The target was the UPF0102 protein G4Y79_17175 from Chloroflexota.

Target sequence: MPSHTSQLGLYGEQAAVAHLREHGYTIHETNWHCRTGEIDIIAQQDDMLVFVEVKTRRTSGTALAAITPTKRDRIISAVYAYLDAQELDDAAWRIDAISVTIKPHEAPMIQHVEDALDW

Starting minibinder sequence: SKAETVRKIRRSLEFFAKYLAEVYGPKGIEAEVEIVKEEPNRLEIRAALQKNGGEIVYVTLEVDLRDSPASIKDSVRLFANRVLKEARKM

Computed backbone of the complex, before any changes:
């Protein structure tokens, strides 16, 4: 059996993708990795390239938790690596956060914060 | 505040410089990214790239601190894109 990535995490990412598509985003990639980090979802909204960090949880939704400094650094490093590898020299881009709360017998609760990482 | 914006720019440039060193340093490219002029309403940001002691390639950005923080963030991000482009060409 392959090593289990959390079933919670899988459901959360799928819910986040569905949310983005429902709101007119195009999905380019999911679970993109490089040596220095990873990006959960890479999407497009009009001319804006949107990198999305997904947080999934089972308990009631508090405000979207702040991304730790270490996690922030890894996300930004992965963004630079993606932009560099794809040679996206003129792309406007931002980093969003999506919090997904999954409860038994209920539709998931989505909180979407655009431009969630303060520079 | 303008001071808070400058602090965020410095942190962002420091992290970007580390990225350049990690990725391009093994290729013999030395990179310095810094604020070279700081005035009450204006910053001048400069990246200096040098491969194996050769000629230095410069990329610059002037930031008007009176602009919105969102506009400034976009400008710094596009500056980083331009620096990556120059590093790839070396």
């Amino acid at each position: 059996m392959p090593s289990h990535t959390s079933q919670l995490g899988l459901y959360g990412e799928q819910a986040a993708v569905a949310h983005l598509r429902e709101h007119g985003y195009t999905i380019h990639e999911t679970n993109w990795h490089c040596r220095t980090g990873e990006i959960d979802i890479i999407a497009q909204q009009d001319d804006m390239l949107v990198f999305v960090e997904v947080k999934t949880r089972r308990t009631s939704g508090t405000a979207l938790a702040a991304i730790t400094p270490t996690k922030r650094d890894r996300i930004i490093s992965a963004v630079y690596a993606y932009l560099d590898a794809q040679e996206l020299d003129d792309a406007a881009w931002r980093i969003d956060a999506i919090s997904v709360t999954i409860k038994p017998h209920e539709a998931p609760m989505i909180q979407h914060v655009e431009d969630a990482l303060d520079w | 505040s303008k001071a808070e914006t400058v602090r965020k720019i410095r942190r962002s440039l420091e992290f970007f410089a580390k990225y350049l060193a990690e990725v391009y340093g093994p290729k013999g490219i030395e990179a310095e990214v810094e604020i070279v002029k700081e005035e009450p309403n204006r910053l001048e940001i400069r990246a200096a790239l040098q491969k194996n002691g050769g000629e230095i390639v410069y990329v610059t950005l002037e930031v008007d601190l009176r602009d919105s923080p969102a506009s400034i963030k976009d400008s710094v991000r596009l500056f980083a894109n331009r620096v990556l482009k120059e590093a790839r060409k070396m």

All structures and binding outcomes described here were predicted by computation, and none was measured.

## Trial 1: Y19D

With Y19D, in the binder's first helix, predicted affinity was far lower than for the starting design. The tyrosine had rested against Y80 and A81 on a target helix, whereas aspartate hydrogen-bonded to target S77. Nearby contacts shifted too: binder A80 and L84 met target Y80, binder F15 left it, and binder R88 stopped packing against target D84. A small charged group was probably a poor replacement for a ring covering nonpolar surface. The starting design remained the template, the best design so far on which each new mutation was made.

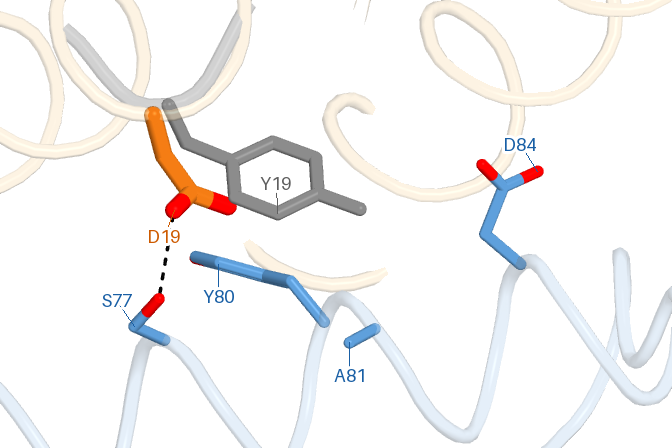
Y19D beside target S77, Y80, A81 and D84, with the old side chain in gray, the new one in orange and target residues in blue. The close-ups each come from a single predicted structure, whose polar contacts are dashed; the text goes by what most predictions agree on, which may be fewer bonds.

## Trial 2: F16W

The modelled interface deteriorated with F16W, also in the first helix. Both phenylalanine and tryptophan lay against target Y80, so the contacts did not explain the loss. The larger ring found no new partner and may simply have fitted less comfortably.

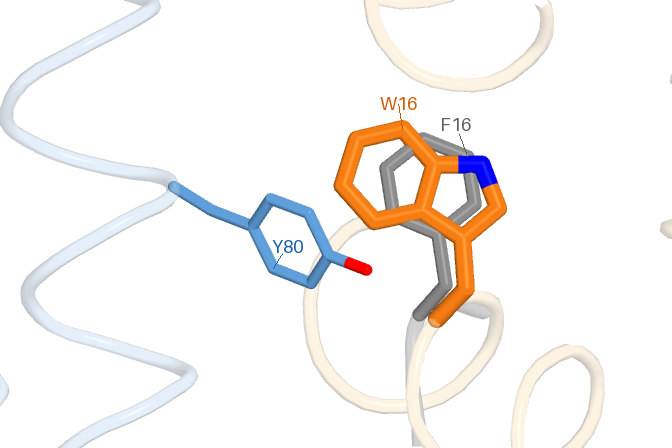
Binder mutation F16W next to target Y80.

## Trial 3: E22Q

E22Q left predicted affinity about the same and was not kept. The glutamate, in the first helix, only grazed target T36, and glutamine made similarly faint contact with R35 and T36 in that loop. The charge at this peripheral position appeared to matter little.

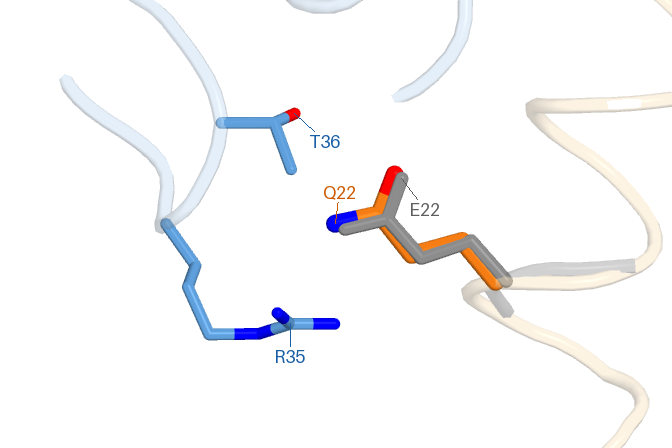
E22Q with target loop residues R35 and T36.

## Trial 4: Y19F

Y19F performed on a par with the template in silico, so tyrosine stayed. Phenylalanine preserved the packing against target Y80 and A81 despite lacking the hydroxyl. Read alongside Y19D, this suggested that the aromatic ring supplied most of the value of binder position 19.

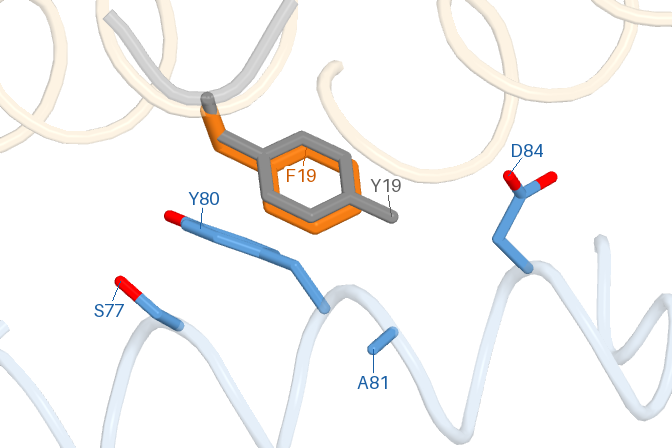
Y19F near target S77, Y80, A81 and D84.

## Trial 5: N81H

N81H, in the binder's second helix, underperformed the template in silico. Asparagine had leaned on target D89 and hydrogen-bonded to the backbone of target A91, both in a loop. Histidine retained these interactions, adding contact with target L83 and a hydrogen bond to the backbone of target L88. The contacts alone did not account for the decline, though a rigid ring may have been awkward to accommodate beside the loop.

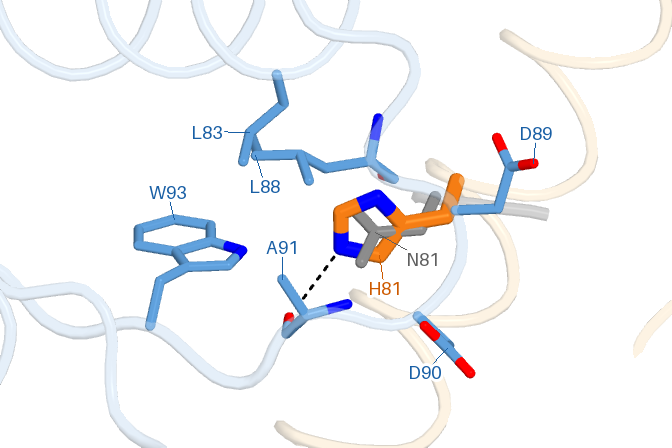
N81H among target L83, L88, D89, A91 and W93.

## Trial 6: N81R

N81R was expected to reduce affinity. Arginine kept asparagine's contact with target D89 and its bond to the A91 backbone, while also lying against target L83, L88 and A91 and bonding to the L88 backbone. A positive charge might seem suited to this acidic loop, but the cost of fitting so long a side chain perhaps outweighed the added contacts. The template was unchanged.

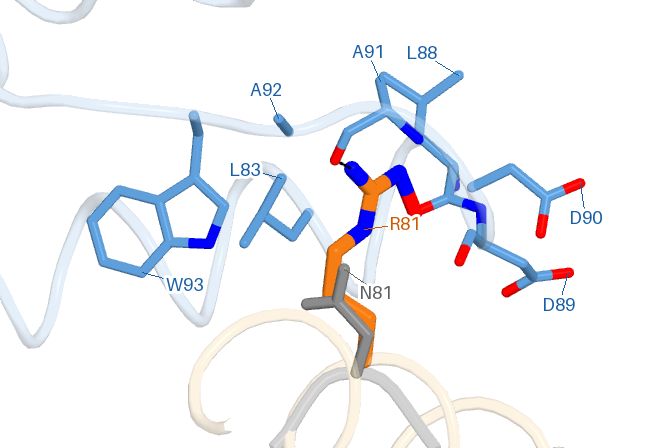
N81R with target L83, L88, D89, A91 and W93.

## Trial 7: K8G

The modelled interface improved with K8G, in the first helix. Lysine had lain against target D118 and W119 and formed a salt bridge with D118, whereas glycine only brushed W119. Losing these contacts did not explain a gain, particularly as glycine usually destabilizes helices. One possibility is that removing the side chain gave the target's C-terminal end room to settle against the binder. The K8G design became the template.

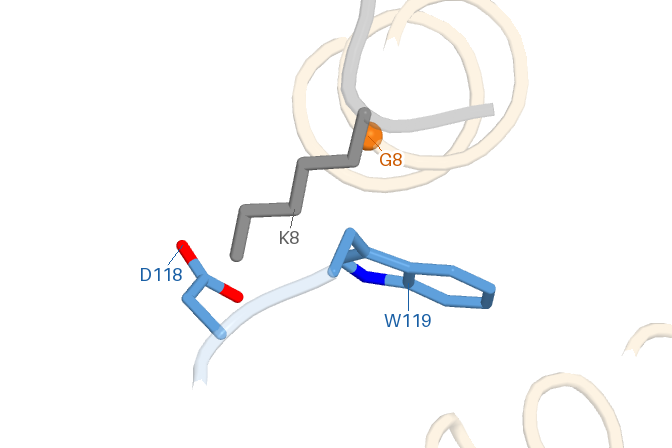
K8G beside target D118 and W119.

## Trial 8: R77Q

R77Q, in the second helix, was inferior to the new template by the score. Like arginine, glutamine lay against target W93 and hydrogen-bonded to its backbone, but it could not form the salt bridge with target D115. Elsewhere, binder N81 switched its backbone partner from target A91 to D89, binder F15 left target S77, and binder E22 lost a salt bridge that it made with target R35 in this template. The missing charge, these wider shifts or both could have been responsible.

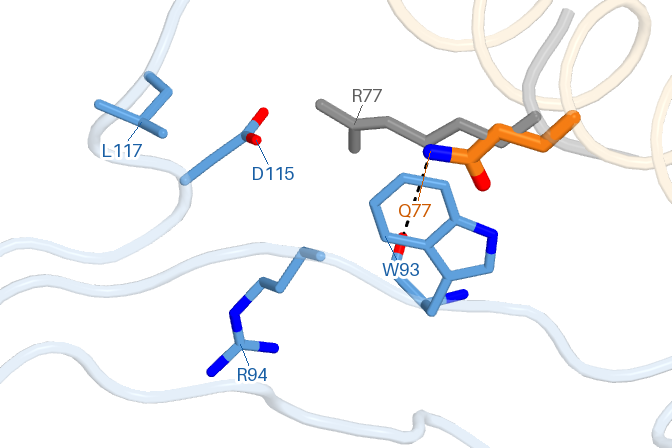
R77Q near target W93, R94, D115 and L117.

## Trial 9: L78I

Predicted affinity was lower with L78I. Leucine had reached from the second helix to target D90, while isoleucine found no consistent contact with the target. The salt bridge from binder E22 to target R35 also disappeared, as did a hydrogen bond that binder N81 made to target W93 in the template. Isoleucine is the same size as leucine but branches nearer the backbone, so shape was the likely problem.

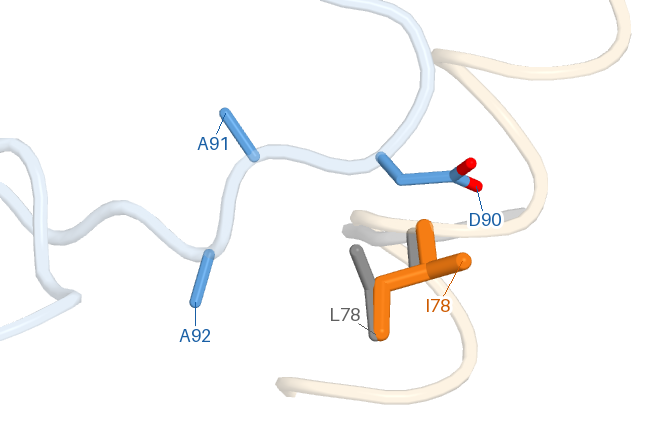
L78I alongside target D90, A91 and A92.

## Trial 10: K73H

With K73H, in the second helix, the modelled interface deteriorated. The template's lysine formed a salt bridge with target D115, hydrogen-bonded to the backbone of target L117 and D118, and lay against target W119. Histidine kept the W119 contact but offered only a hydrogen bond to D115 in place of that polar network. Binder I9 also lost touch with target W119, while binder R77 gained contact with target R94. Being shorter and mostly uncharged, histidine probably could not stand in for the lysine's amino group.

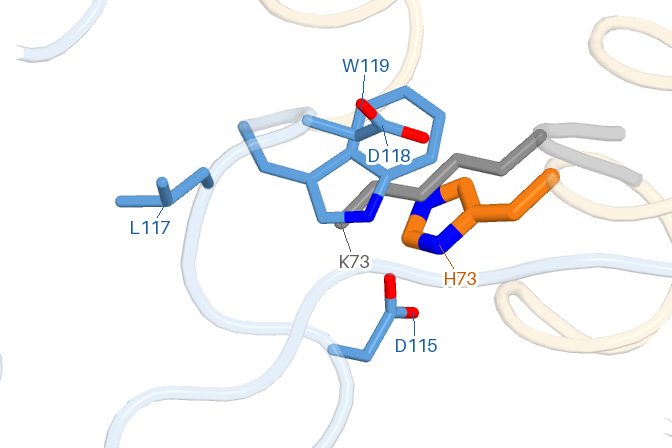
K73H with target D115, L117, D118 and W119.

## Trial 11: N81D

N81D was expected to reduce affinity sharply. Asparagine had touched target D89 and hydrogen-bonded to target W93 and the A91 backbone. Aspartate bonded to the backbone of target D90 and A91, but lost the D89 and W93 interactions and placed its negative charge close to that of D90. Because the two side chains are almost identical in size, charge repulsion and loss of the amide's hydrogen-bond donor were the likeliest causes.

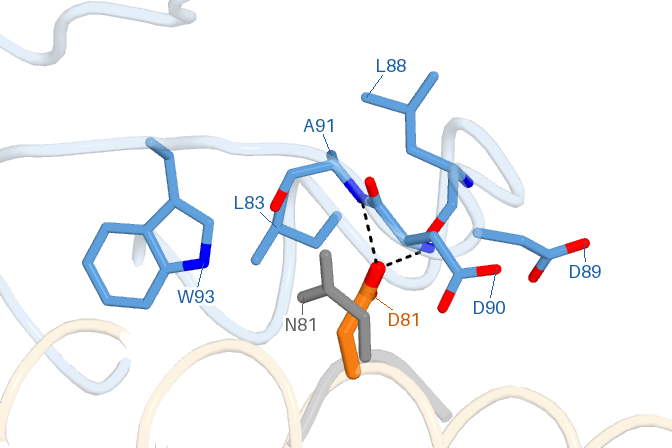
N81D among target D89, D90, A91 and W93.

## Trial 12: R88F

R88F, near the end of the second helix, underperformed in silico. Arginine had rested against target D84 and E87 and formed salt bridges with target D84 and D89. Phenylalanine retained only the E87 contact. Binder K85 gained a salt bridge with target D89 and binder L84 met target Y80, while binder E22 lost its pairing with target R35. This acidic patch seemed to favor a positive side chain over a nonpolar ring, and the template still carried only K8G.

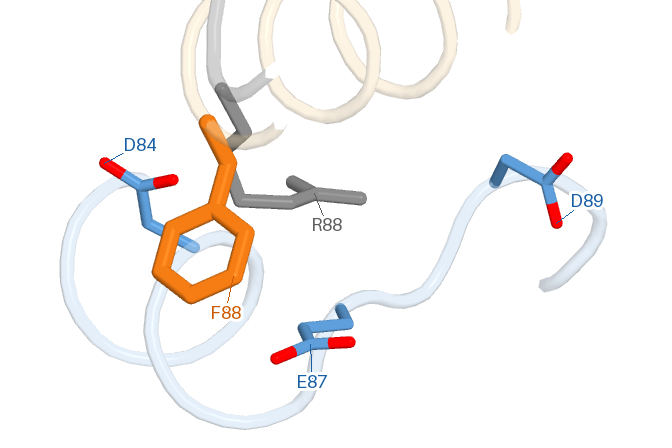
R88F beside target D84, E87 and D89.

## Trial 13: N81Q

Predicted affinity was higher with N81Q. Glutamine preserved asparagine's contact with target D89 and its hydrogen bonds to target W93 and the A91 backbone. It also reached target L83 and bonded to the backbone of target L88. Elsewhere, binder A80 met target Y80, and binder R77 lost its salt bridge with target D115.

Histidine and arginine had also reached L83 and L88, albeit before K8G was present, so reach alone was an unlikely explanation. Glutamine plausibly combined that reach with a slim, neutral amide that could still bond to W93. The K8G/N81Q design became the template.

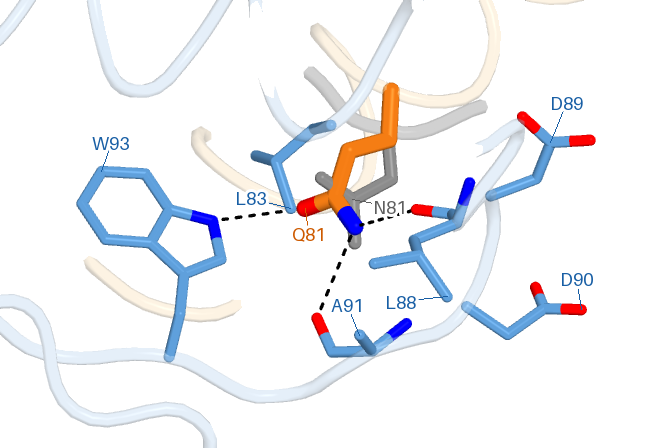
N81Q among target L83, L88, D89, A91 and W93.

## Trial 14: F16L

F16L was roughly level with the template by the score and was not carried forward. Leucine sat against target Y80 just as phenylalanine had. Together with F16W, this implied that binder position 16 suited a moderately sized hydrophobic group, which did not have to be aromatic.

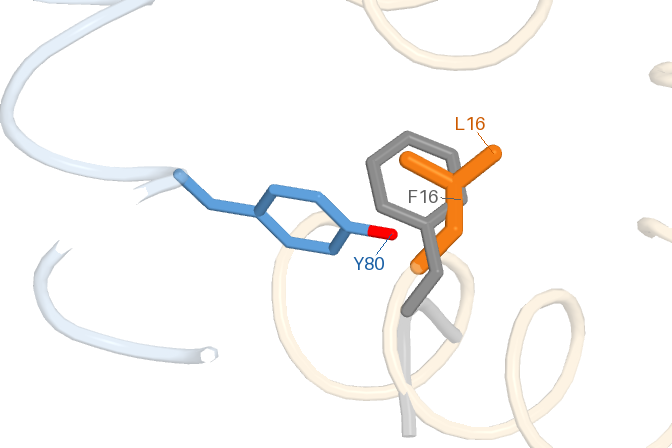
Binder mutation F16L next to target Y80.

## Trial 15: P69G

The modelled interface was essentially unchanged by P69G, at the start of the second helix. Proline and glycine each made only glancing contact with target W119, which may be why such different residues were interchangeable here. The template kept its proline.

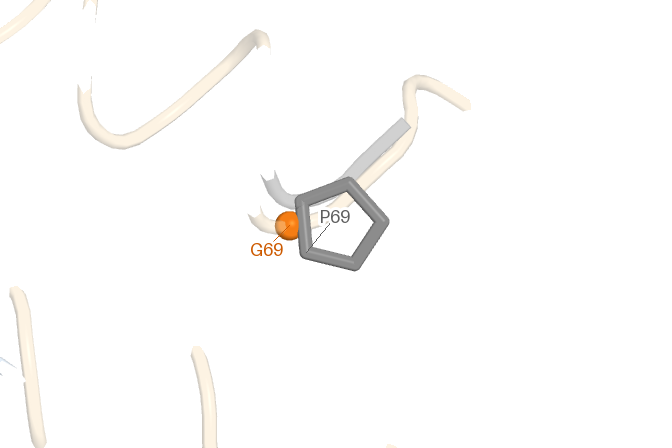
P69G in the binder, with no target residue close enough to be drawn.

## Trial 16: K73W

K73W was inferior to the template by the score and was discarded. Tryptophan still lay against target W119, but gave up lysine's salt bridge with target D115 and its hydrogen bonds to the backbone of target L117 and D118. Binder I9 and V76 both lost contact with W119 as well. As with histidine, a ring apparently could not replace a flexible chain with a charged tip.

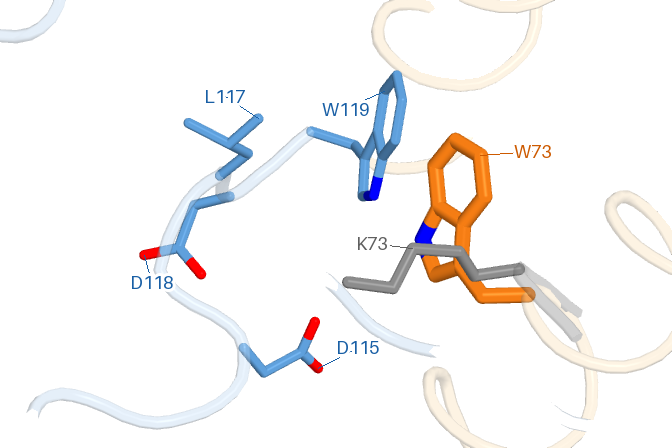
K73W with target D115, L117, D118 and W119.

## The final design

The best design overall was K8G/N81Q. It far outperformed the starting design in silico, and its interface was predicted with confidence.

Final sequence: SKAETVRGIRRSLEFFAKYLAEVYGPKGIEAEVEIVKEEPNRLEIRAALQKNGGEIVYVTLEVDLRDSPASIKDSVRLFAQRVLKEARKM

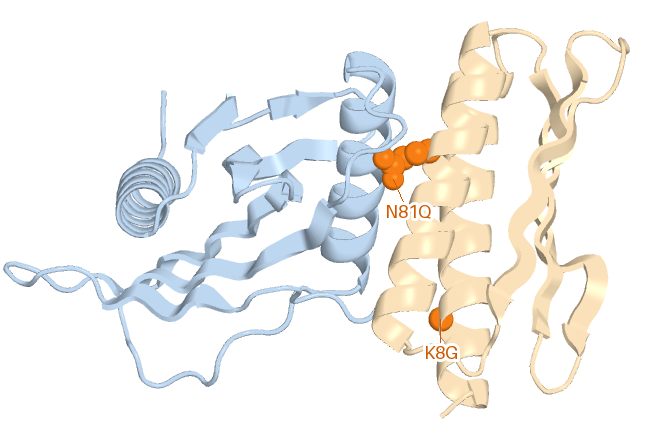
The whole final complex, with the target in pale blue, the binder in pale orange and the K8G/N81Q positions as orange spheres.

## What this target wants from a binder

The predictions favored nonpolar packing against the target helix bearing Y80 and A81. On the binder, this meant tyrosine or phenylalanine at position 19 and phenylalanine or leucine at 16. In the final model, binder F15, Y24, A80 and L84 also met this helical region, and binder I9, I72 and V76 gathered around target W119, though none of these positions was varied.

Along the binder's second helix, the predictions favored polar groups matched to the target's acidic side chains and exposed backbone: lysine at 73 for target D115, L117 and D118, arginine at 77 beside target W93, and arginine at 88 for target D84 and D89. Position 81 did best with a neutral amide, glutamine above asparagine, and leucine at 78 maintained contact with target D90. In the first helix, glycine was preferred to lysine at 8, while the mutations tried at peripheral positions 22 and 69 made little difference.

The changes most to avoid, by these predictions, were aspartate at binder position 19 or 81. Extra bulk at 16, histidine or arginine at 81, isoleucine at 78, and replacement of the positive side chains at 73, 77 and 88 were also disfavored.